Shaping a nanobody against an aryl carrier-like protein

The target, an aryl carrier-like protein from Klugiella xanthotipulae: MIFTPDSPPPTAAEARELIVHLAERYVPGVRELPGSTDLADHGLGSIELMSLTSQLRAHGCDLTFIDLIDAPSIEAWVALLTRGAVT

The starting nanobody: QVQLVESGGGLVQAGGSLRLSCAASGFTDDINEMAWYRQAPGKEREWVAAILIVLGLTKYADSVKGRFTISRDNAKNTVYLQMNSLKPEDTAVYYCYVRSYGEYWGQGTQVTVSA

Predicted starting complex, target first:
């Protein structure tokens, strides 16, 4: 579902790499931060989050702005991308 | 206008190799993902391999792991599927898939592996 139809869901490592790759433009150094870091405290405002949501959707991630803002951390977003791996 | 053109299919003996190509043209947005699917007669379409363009990340179905290799040529927006050690079970129509600002499918190329 996420990336390609009918493919296995991404592993946590794959999801993290995509998320970090996209988030780095808004939060420089995000790769070195603890996964639980609240990114709102690191410059990820509403405009940046909307852009990030759009980019994740363009990669086939089935996420919404609300999903991301509810817990704005790499760890939480990885969990969202890797859940729902039910056939 | 967007076009996906598959080529490289054919008839080959078990143990042989084939290389499929998918040339993508007419895309005005970034290509984010390219993949191969296959569908054997009387079966549902199944995912075979994918490449996530921004990371260069490749993934394979368990049934082809170690035998098939997906790769790309960014200069030509072309993805390849190198299929080695082919088995009769690999017989199917192989479809190219692209994710850009939408999802796009090729018309398919037949691969037939004889015993």
């Amino acid at each position: 579902m996420i990336f390609t139809p009918d493919s296995p869901p991404p592993t946590a490592a794959e999801a993290r790499e995509l998320i970090v790759h996209l988030a780095e433009r808004y939060v420089p150094g995000v790769r070195e931060l603890p996964g639980s870091t609240d990114l709102a405290d690191h410059g990820l405002g509403s405009i940046e989050l909307m852009s990030l949501t759009s980019q994740l959707r363009a990669h086939g991630c089935d996420l919404t702005f609300i999903d991301l803002i509810d817990a704005p951390s790499i760890e939480a977003w990885v969990a969202l991308l890797t859940r729902g791996a039910v056939t | 206008q967007v076009q996906l053109v598959e080529s490289g299919g054919g008839l080959v003996q078990a143990g042989g190799s084939l290389r499929l190509s998918c040339a993508a043209s007419g895309f005005t947005d970034d290509i984010n993902e390219m993949a191969w699917y296959r569908q054997a007669p009387g079966k549902e379409r199944e995912w075979v391999a994918a490449i996530l363009i921004v990371l260069g990340l490749t993934k394979y179905a368990d049934s082809v792991k170690g035998r098939f290799t997906i790769s790309r040529d960014n200069a030509k927006n072309t993805v390849y599927l190198q299929m080695n050690s082919l088995k009769p079970e690999d017989t199917a129509v192989y479809y190219c898939y692209v994710r850009s600002y939408g999802e796009y499918w090729g018309q398919g190329t037949q691969v037939t592996v004889s015993a």

The site combines the target's N-terminal stretch, I2 to P10, with the helical residues E14, E17, L18, H21, L22, A58 and H59 and the loop residue G60. Numbering runs sequentially along each chain rather than by an antibody scheme. All structures and binding effects here come from computer prediction, not experiment. Each trial makes substitutions in the best nanobody so far, called the incumbent, and is compared with it.

1. What happens with K59H, Y97H and E103W? The binder's K59 forms a salt bridge with target E14 and hydrogen bonds to the backbone of P8 and P9, Y97 rests against target T4 and P5, and E103 grazes P5. The combination is predicted to be severely damaging, and no reliable binding pose emerges. Histidine is shorter than lysine and mostly neutral, so losing the salt bridge is one plausible cause.

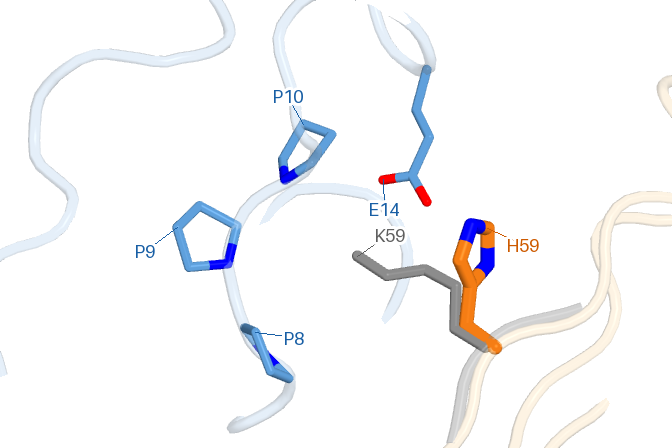
K59H is laid onto the earlier pose near target P8, P9, P10 and E14, with the old side chain gray, the new one orange and target residues blue. The close-ups each come from a single predicted structure, whose polar contacts are dashed; the text follows the consensus of the predictions, so the two can differ.

2. How does the nanobody fare with L57F and Y97M? L57, in CDR2, lies against target E14, and Y97, in CDR3, against target T4 and P5. Predicted binding is reduced, and the pose is too uncertain to read. Aromatic rings often sit well on proline, so methionine may be a poorer partner for P5, though the added bulk at 57 could also be responsible.

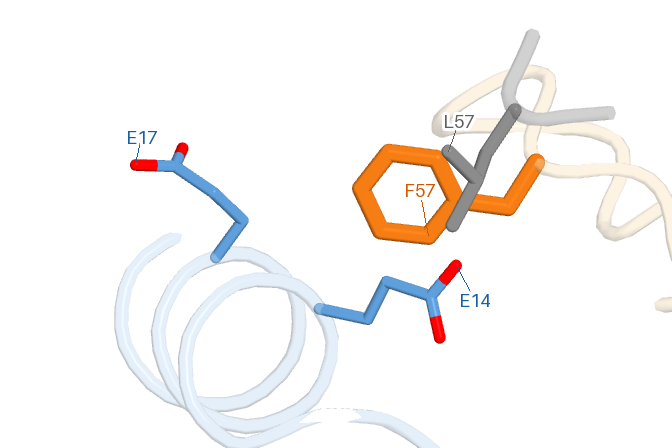
L57F is shown with target E14 and E17.

3. What do E33L, L52F and K59H do together? The binder's E33 and L52 both touch target F3, E33 hydrogen bonds to the backbone of T4, and K59 pairs with target E14. The calculation disfavors the variant and gives it no dependable placement. Leucine cannot make the glutamate's side-chain hydrogen bond, and the lysine's charge is again removed, so lost polar contacts may contribute.

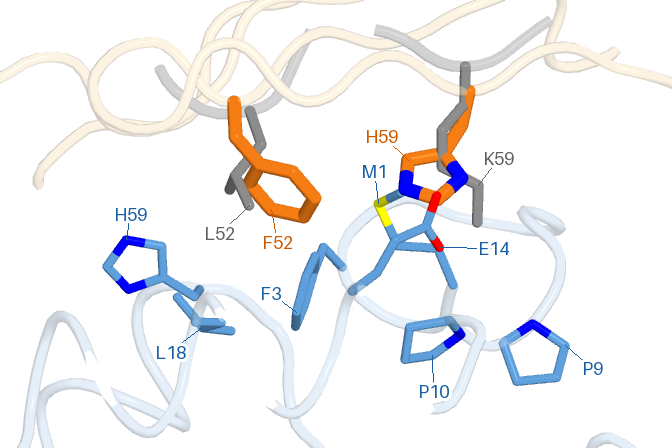
K59H and L52F are shown near target F3, P9, P10, E14, L18 and H59.

4. What comes of N32L with L55F? N32, in CDR1, hydrogen bonds to the backbone of target A58 and touches H59, while L55, in CDR2, lies along target E17, L18 and H21. The pair is predicted to impair binding. Without a trustworthy pose, the lost hydrogen bond and a ring too large for the helix surface are only candidate explanations.

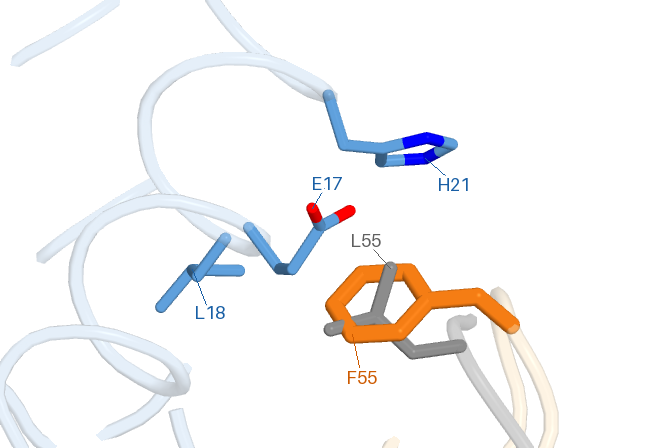
L55F is shown with target E17, L18 and H21.

5. What is the effect of E33Q and L52V? Both original residues contact target F3, and E33 also bonds to the backbone of T4. Predicted binding is improved, and this variant becomes the incumbent. Q33 touches target T4 and H59 and hydrogen bonds to the H59 backbone, while V52 meets target I2. The amide can donate a hydrogen bond, and the smaller valine may leave more room for the target's N-terminus, but their contributions cannot be separated.

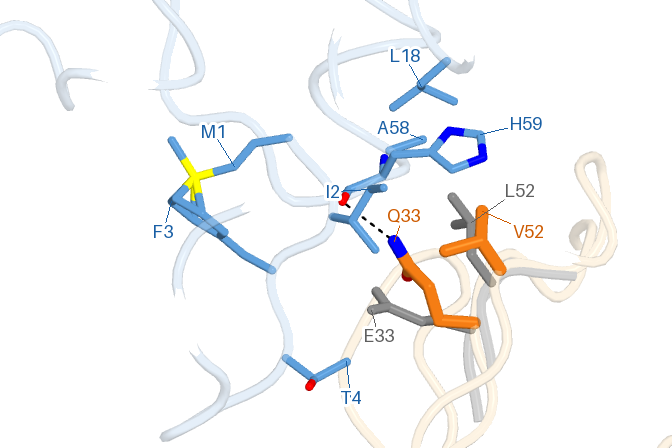
E33Q and L52V are shown near target I2, F3, T4, A58 and H59.

6. How do N32V and L55D affect the complex? N32 bonds to the backbone of target A58 and touches H59, and L55 covers target E17, L18 and H21. The calculation strongly disfavors them and finds no convincing pose. Aspartate would put a negative charge beside target E17 and withdraw nonpolar cover from L18, while valine has no side-chain group for hydrogen bonding.

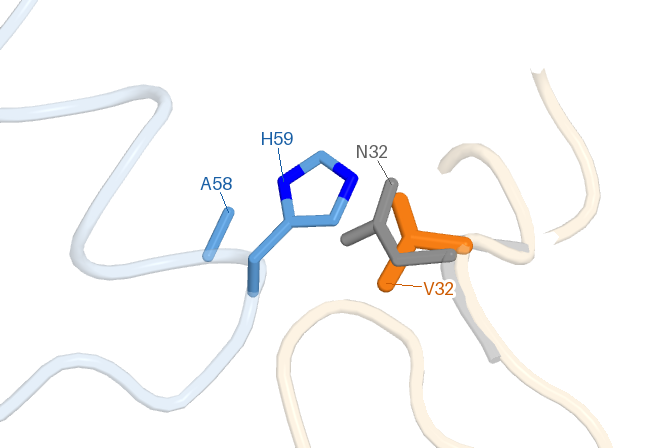
N32V is laid onto the earlier pose beside target A58 and H59.

7. What follows from A35Y, L57F and Y97G? The binder's A35 has no steady target contact, L57 touches target E14, and Y97 supports target T4 and P5. Predicted binding is greatly reduced, with the pose left unresolved. Glycine removes the whole surface that Y97 offers, and the two new rings may crowd their surroundings.

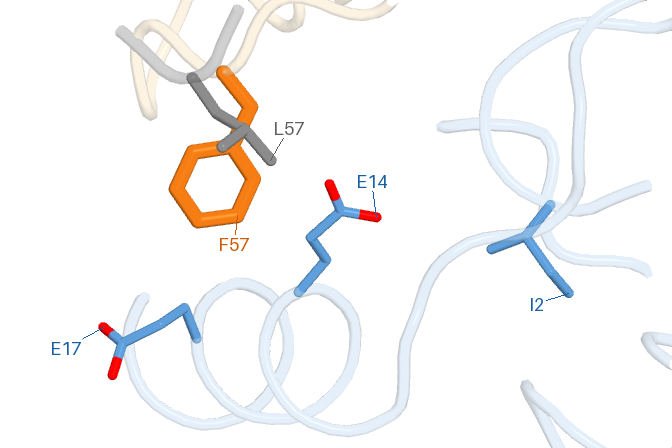
L57F is shown near target I2, E14 and E17.

8. What about N32Y, Q33E and V52L? N32 and Q33 bond to the backbone of target A58 and H59 respectively, Q33 also touches T4, and V52 meets target I2. This set is predicted to be highly damaging and yields no reliable pose. It amounts to the starting nanobody with tyrosine at 32, so the result may reflect both the undoing of trial 5 and a poor fit for the ring.

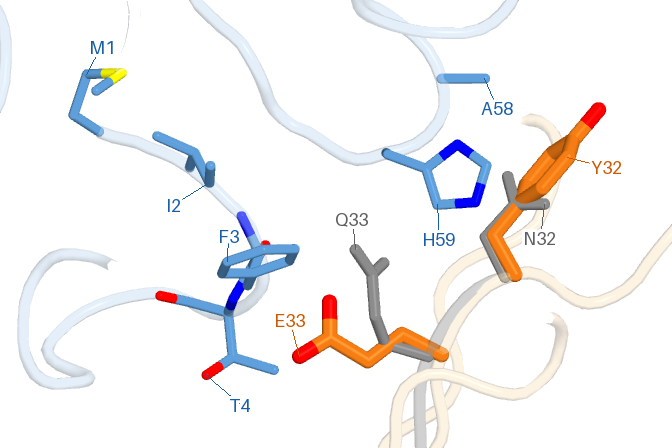
Q33E and N32Y are shown near target I2, F3, T4, A58 and H59.

9. What do V54I and L57M do in CDR2? In the incumbent, V54 touches target H21 and L57 touches target E14. They are predicted to be advantageous, and both are carried forward. I54 stays against H21, while M57 reaches target F3 as well as E14. Elsewhere, binder A35 meets target T4, W47 hydrogen bonds to T4, and K59 gains contact with F3. Flexible methionine may help seat the N-terminal stretch, though isoleucine could share the credit.

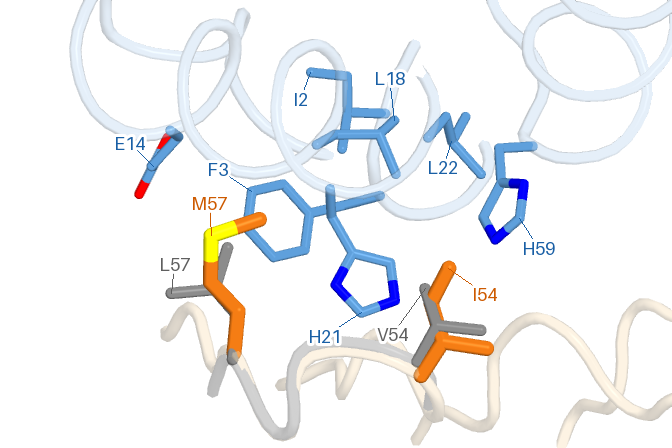
V54I and L57M are shown near target F3, E14, L18, H21, L22 and H59.

10. What results from Q33E, S100N and Y101F? Q33 now hydrogen bonds to the backbone of target I2, F3 and H59 and touches T4 and H59, whereas CDR3's S100 and Y101 have no steady target contact. The substitutions are predicted to impair binding. E33 keeps only glancing contacts, N100 brushes target A58, and F101 leans on it. Binder N32 touches A58 but loses its backbone bond there, as R99 does with target F3. The added contact seemingly fails to repay the lost hydrogen bonds.

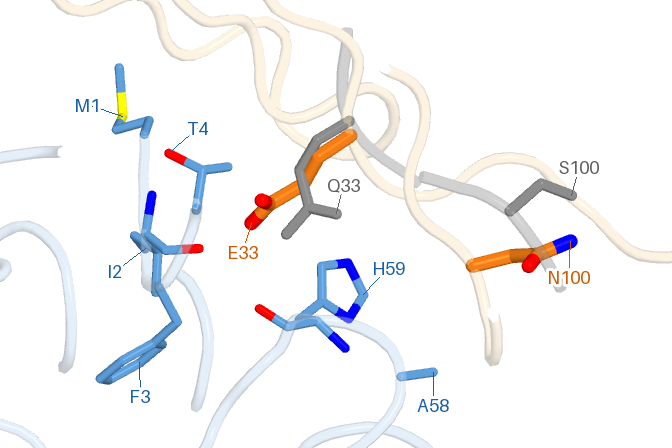
Q33E and S100N are shown near target I2, F3, T4, A58 and H59.

11. How does the design respond to Q33N, L55I and R99E? Q33 bonds to the backbone of target I2, F3 and H59, L55 lies on target E17, L18 and H21, and R99 bonds to the F3 backbone and touches target G60. Predicted binding is reduced. N33 keeps the bonds to F3 and H59 but not I2, and I55 retains leucine's partners. E99 merely skims target A58 and H59, and binder Y37 loses a hydrogen bond to target T4. A looser hold on the N-terminal stretch is the likely cost.

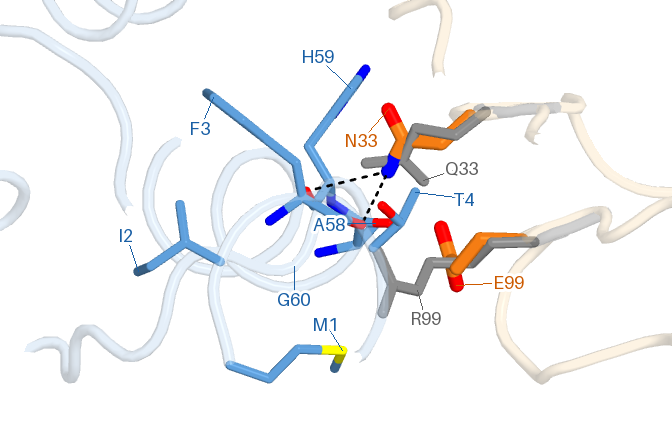
Q33N and R99E are shown near target I2, F3, T4, A58, H59 and G60.

12. What do Q33E and S100N do with Y101 left in place? Q33 links the backbone of target I2, F3 and H59, and S100 has no steady partner. The calculation disfavors this pair. E33 bonds only to I2 while touching H59, and N100 grazes target A58. Binder K59 gains a bond to the backbone of target P9, but N32 loses its bond to target A58, and A35 and W47 lose their hold on target T4. Y101F is thus not needed for the decline seen in trial 10.

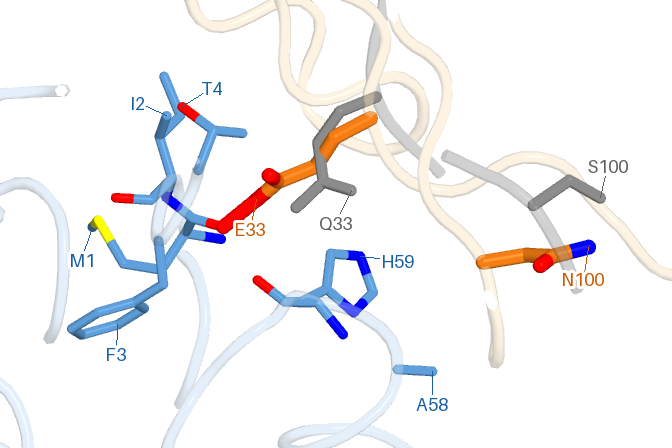
Q33E and S100N are shown with target M1, I2, F3, T4, A58 and H59.

13. What happens with M57F and Y97F? M57 spans target F3 and E14, and Y97 lies against target T4 and P5. They are predicted to impair binding severely. F57 touches E14 and E17 but leaves F3, F97 keeps tyrosine's partners, and binder K59 gains a bond to the backbone of target P9. The lost F3 contact or the missing tyrosine hydroxyl may matter, but these modest changes do not explain so large a drop.

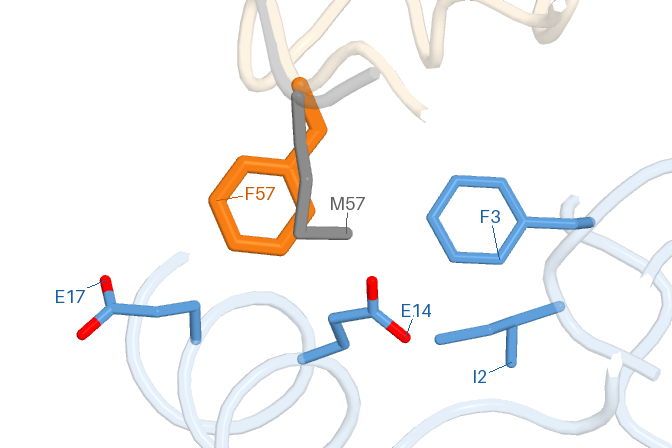
M57F is shown near target I2, F3, E14 and E17.

14. What is the outcome of N32R, Q33E and A50L? N32 bonds to the backbone of target A58 and touches H59, Q33 bonds to the backbone of target I2, F3 and H59, and A50, in CDR2, touches F3. The calculation favors the trio, which becomes the incumbent. R32 lies along A58 and H59, E33 touches F3, T4 and H59 and hydrogen bonds to H59, and L50 meets target T4. Binder K59 gains a bond to the backbone of target P9 but leaves F3, and W47 gives up target T4 and D6. Q33E also appears in three disfavored variants, so its effect probably depends on its companions: arginine may balance its charge, or leucine may fill space beside T4.

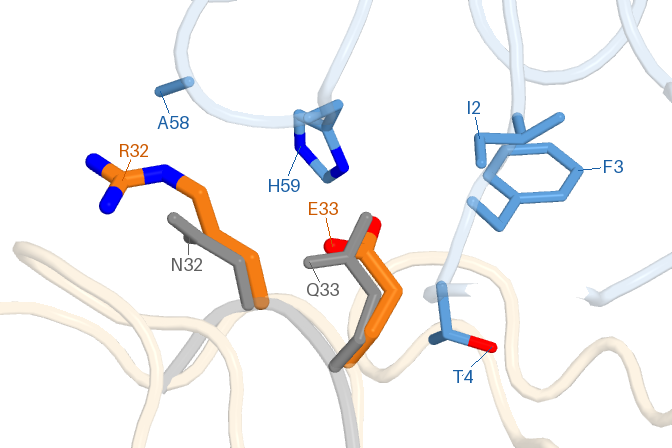
Q33E and N32R are shown near target I2, F3, T4, A58 and H59.

15. What do A35T and V52M bring? The binder's A35 sits against target T4, and V52 against target F3. Predicted binding is sharply reduced. T35 makes only faint contact with T4, and M52 meets target L18 instead of F3. Binder E33 loses its contacts with target F3 and H59, including the hydrogen bond. The larger side chains probably disturb a close fit around the N-terminal stretch.

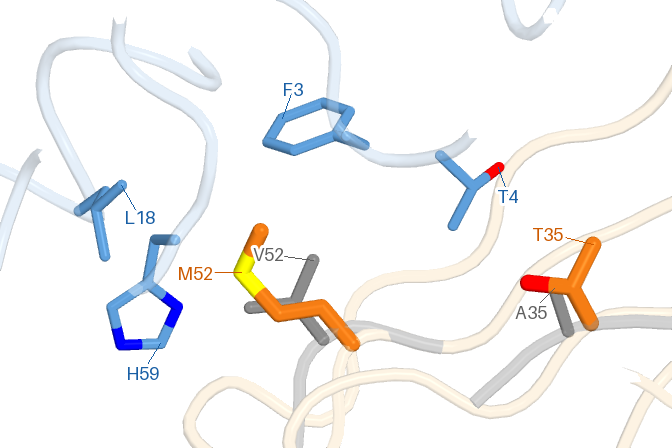
V52M and A35T are shown near target F3, T4, L18 and H59.

16. How do R32Y, I54D and R99G fare? R32 touches target A58 and H59, I54 nestles among target H21, L22 and H59, and R99 bonds to the backbone of target F3 and touches H59. The set is predicted to be very damaging, and no credible pose is found. All three contact H59, so changing them together may dismantle that part of the interface, with aspartate also placing a charge near nonpolar L22.

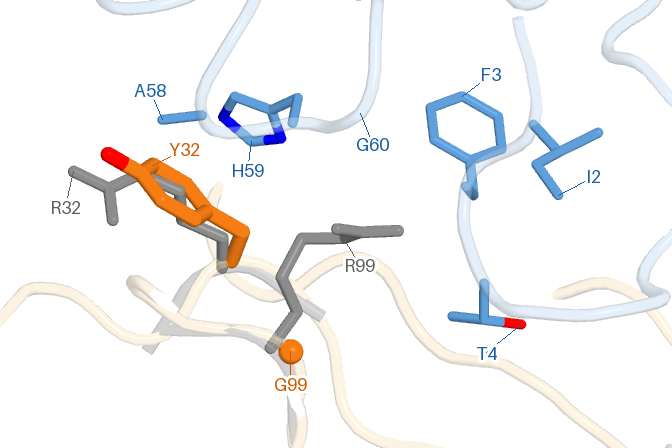
R32Y and R99G are laid onto the earlier pose near target F3, T4, A58, H59 and G60.

17. What is the effect of I54E and M57K? I54 contacts target H21, L22 and H59, and M57 contacts target F3 and E14. They are strongly disfavored by the calculation, and the pose is uncertain. Although lysine could in principle pair with E14, burying charges against L22 and F3 is probably costly.

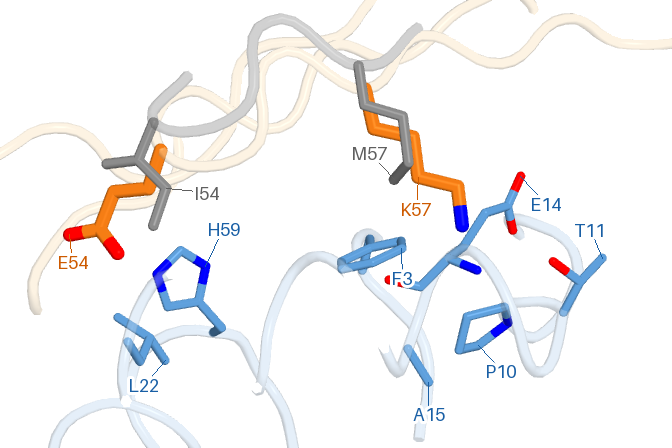
I54E and M57K are laid onto the earlier pose near target F3, E14, L22 and H59.

The best design overall comes from trial 14: QVQLVESGGGLVQAGGSLRLSCAASGFTDDIREMAWYRQAPGKEREWVALIVIILGMTKYADSVKGRFTISRDNAKNTVYLQMNSLKPEDTAVYYCYVRSYGEYWGQGTQVTVSA

It differs from the start by N32R, A50L, L52V, V54I and L57M, with position 33 back at glutamate. Its predicted binding is greatly improved, and its interface is modelled with confidence.

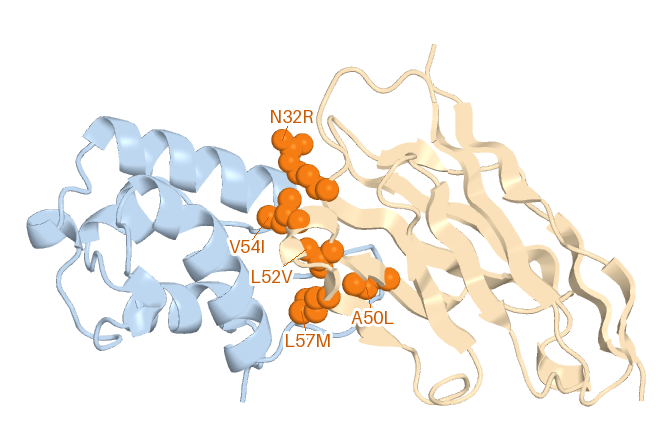
The whole final complex is shown with the target pale blue, the binder pale orange and the side chains that differ from the start as orange spheres.

What does this target want from a binder? Every trial changes several residues, so preferences at single positions are inferences. The predictions favor a close fit around target F3, T4 and P5, with small A35 and V52, leucine at 50 and flexible methionine at 57. Binder Y37 and Y97 lie against P5, Y37 adds hydrogen bonds to T4 and the P5 backbone, and W47 covers target S7 and P8. On the target's helical surface, from E17 to L22, the predictions favor the aliphatic I54 and L55.

Polar side chains complete the modelled interface. Binder K59 pairs with target E14 and bonds to the P9 backbone, R99 bonds to the backbone of target F3, and R32 and E33 meet target H59. Position 33 appears in favored designs as either glutamine or glutamate, depending on the other substitutions.

The predictions argue against charges at binder positions 54, 55 and 57, aromatic rings at 32, 55 and 57, side chains larger than alanine at 35 or valine at 52, and replacing K59, Y97 or R99.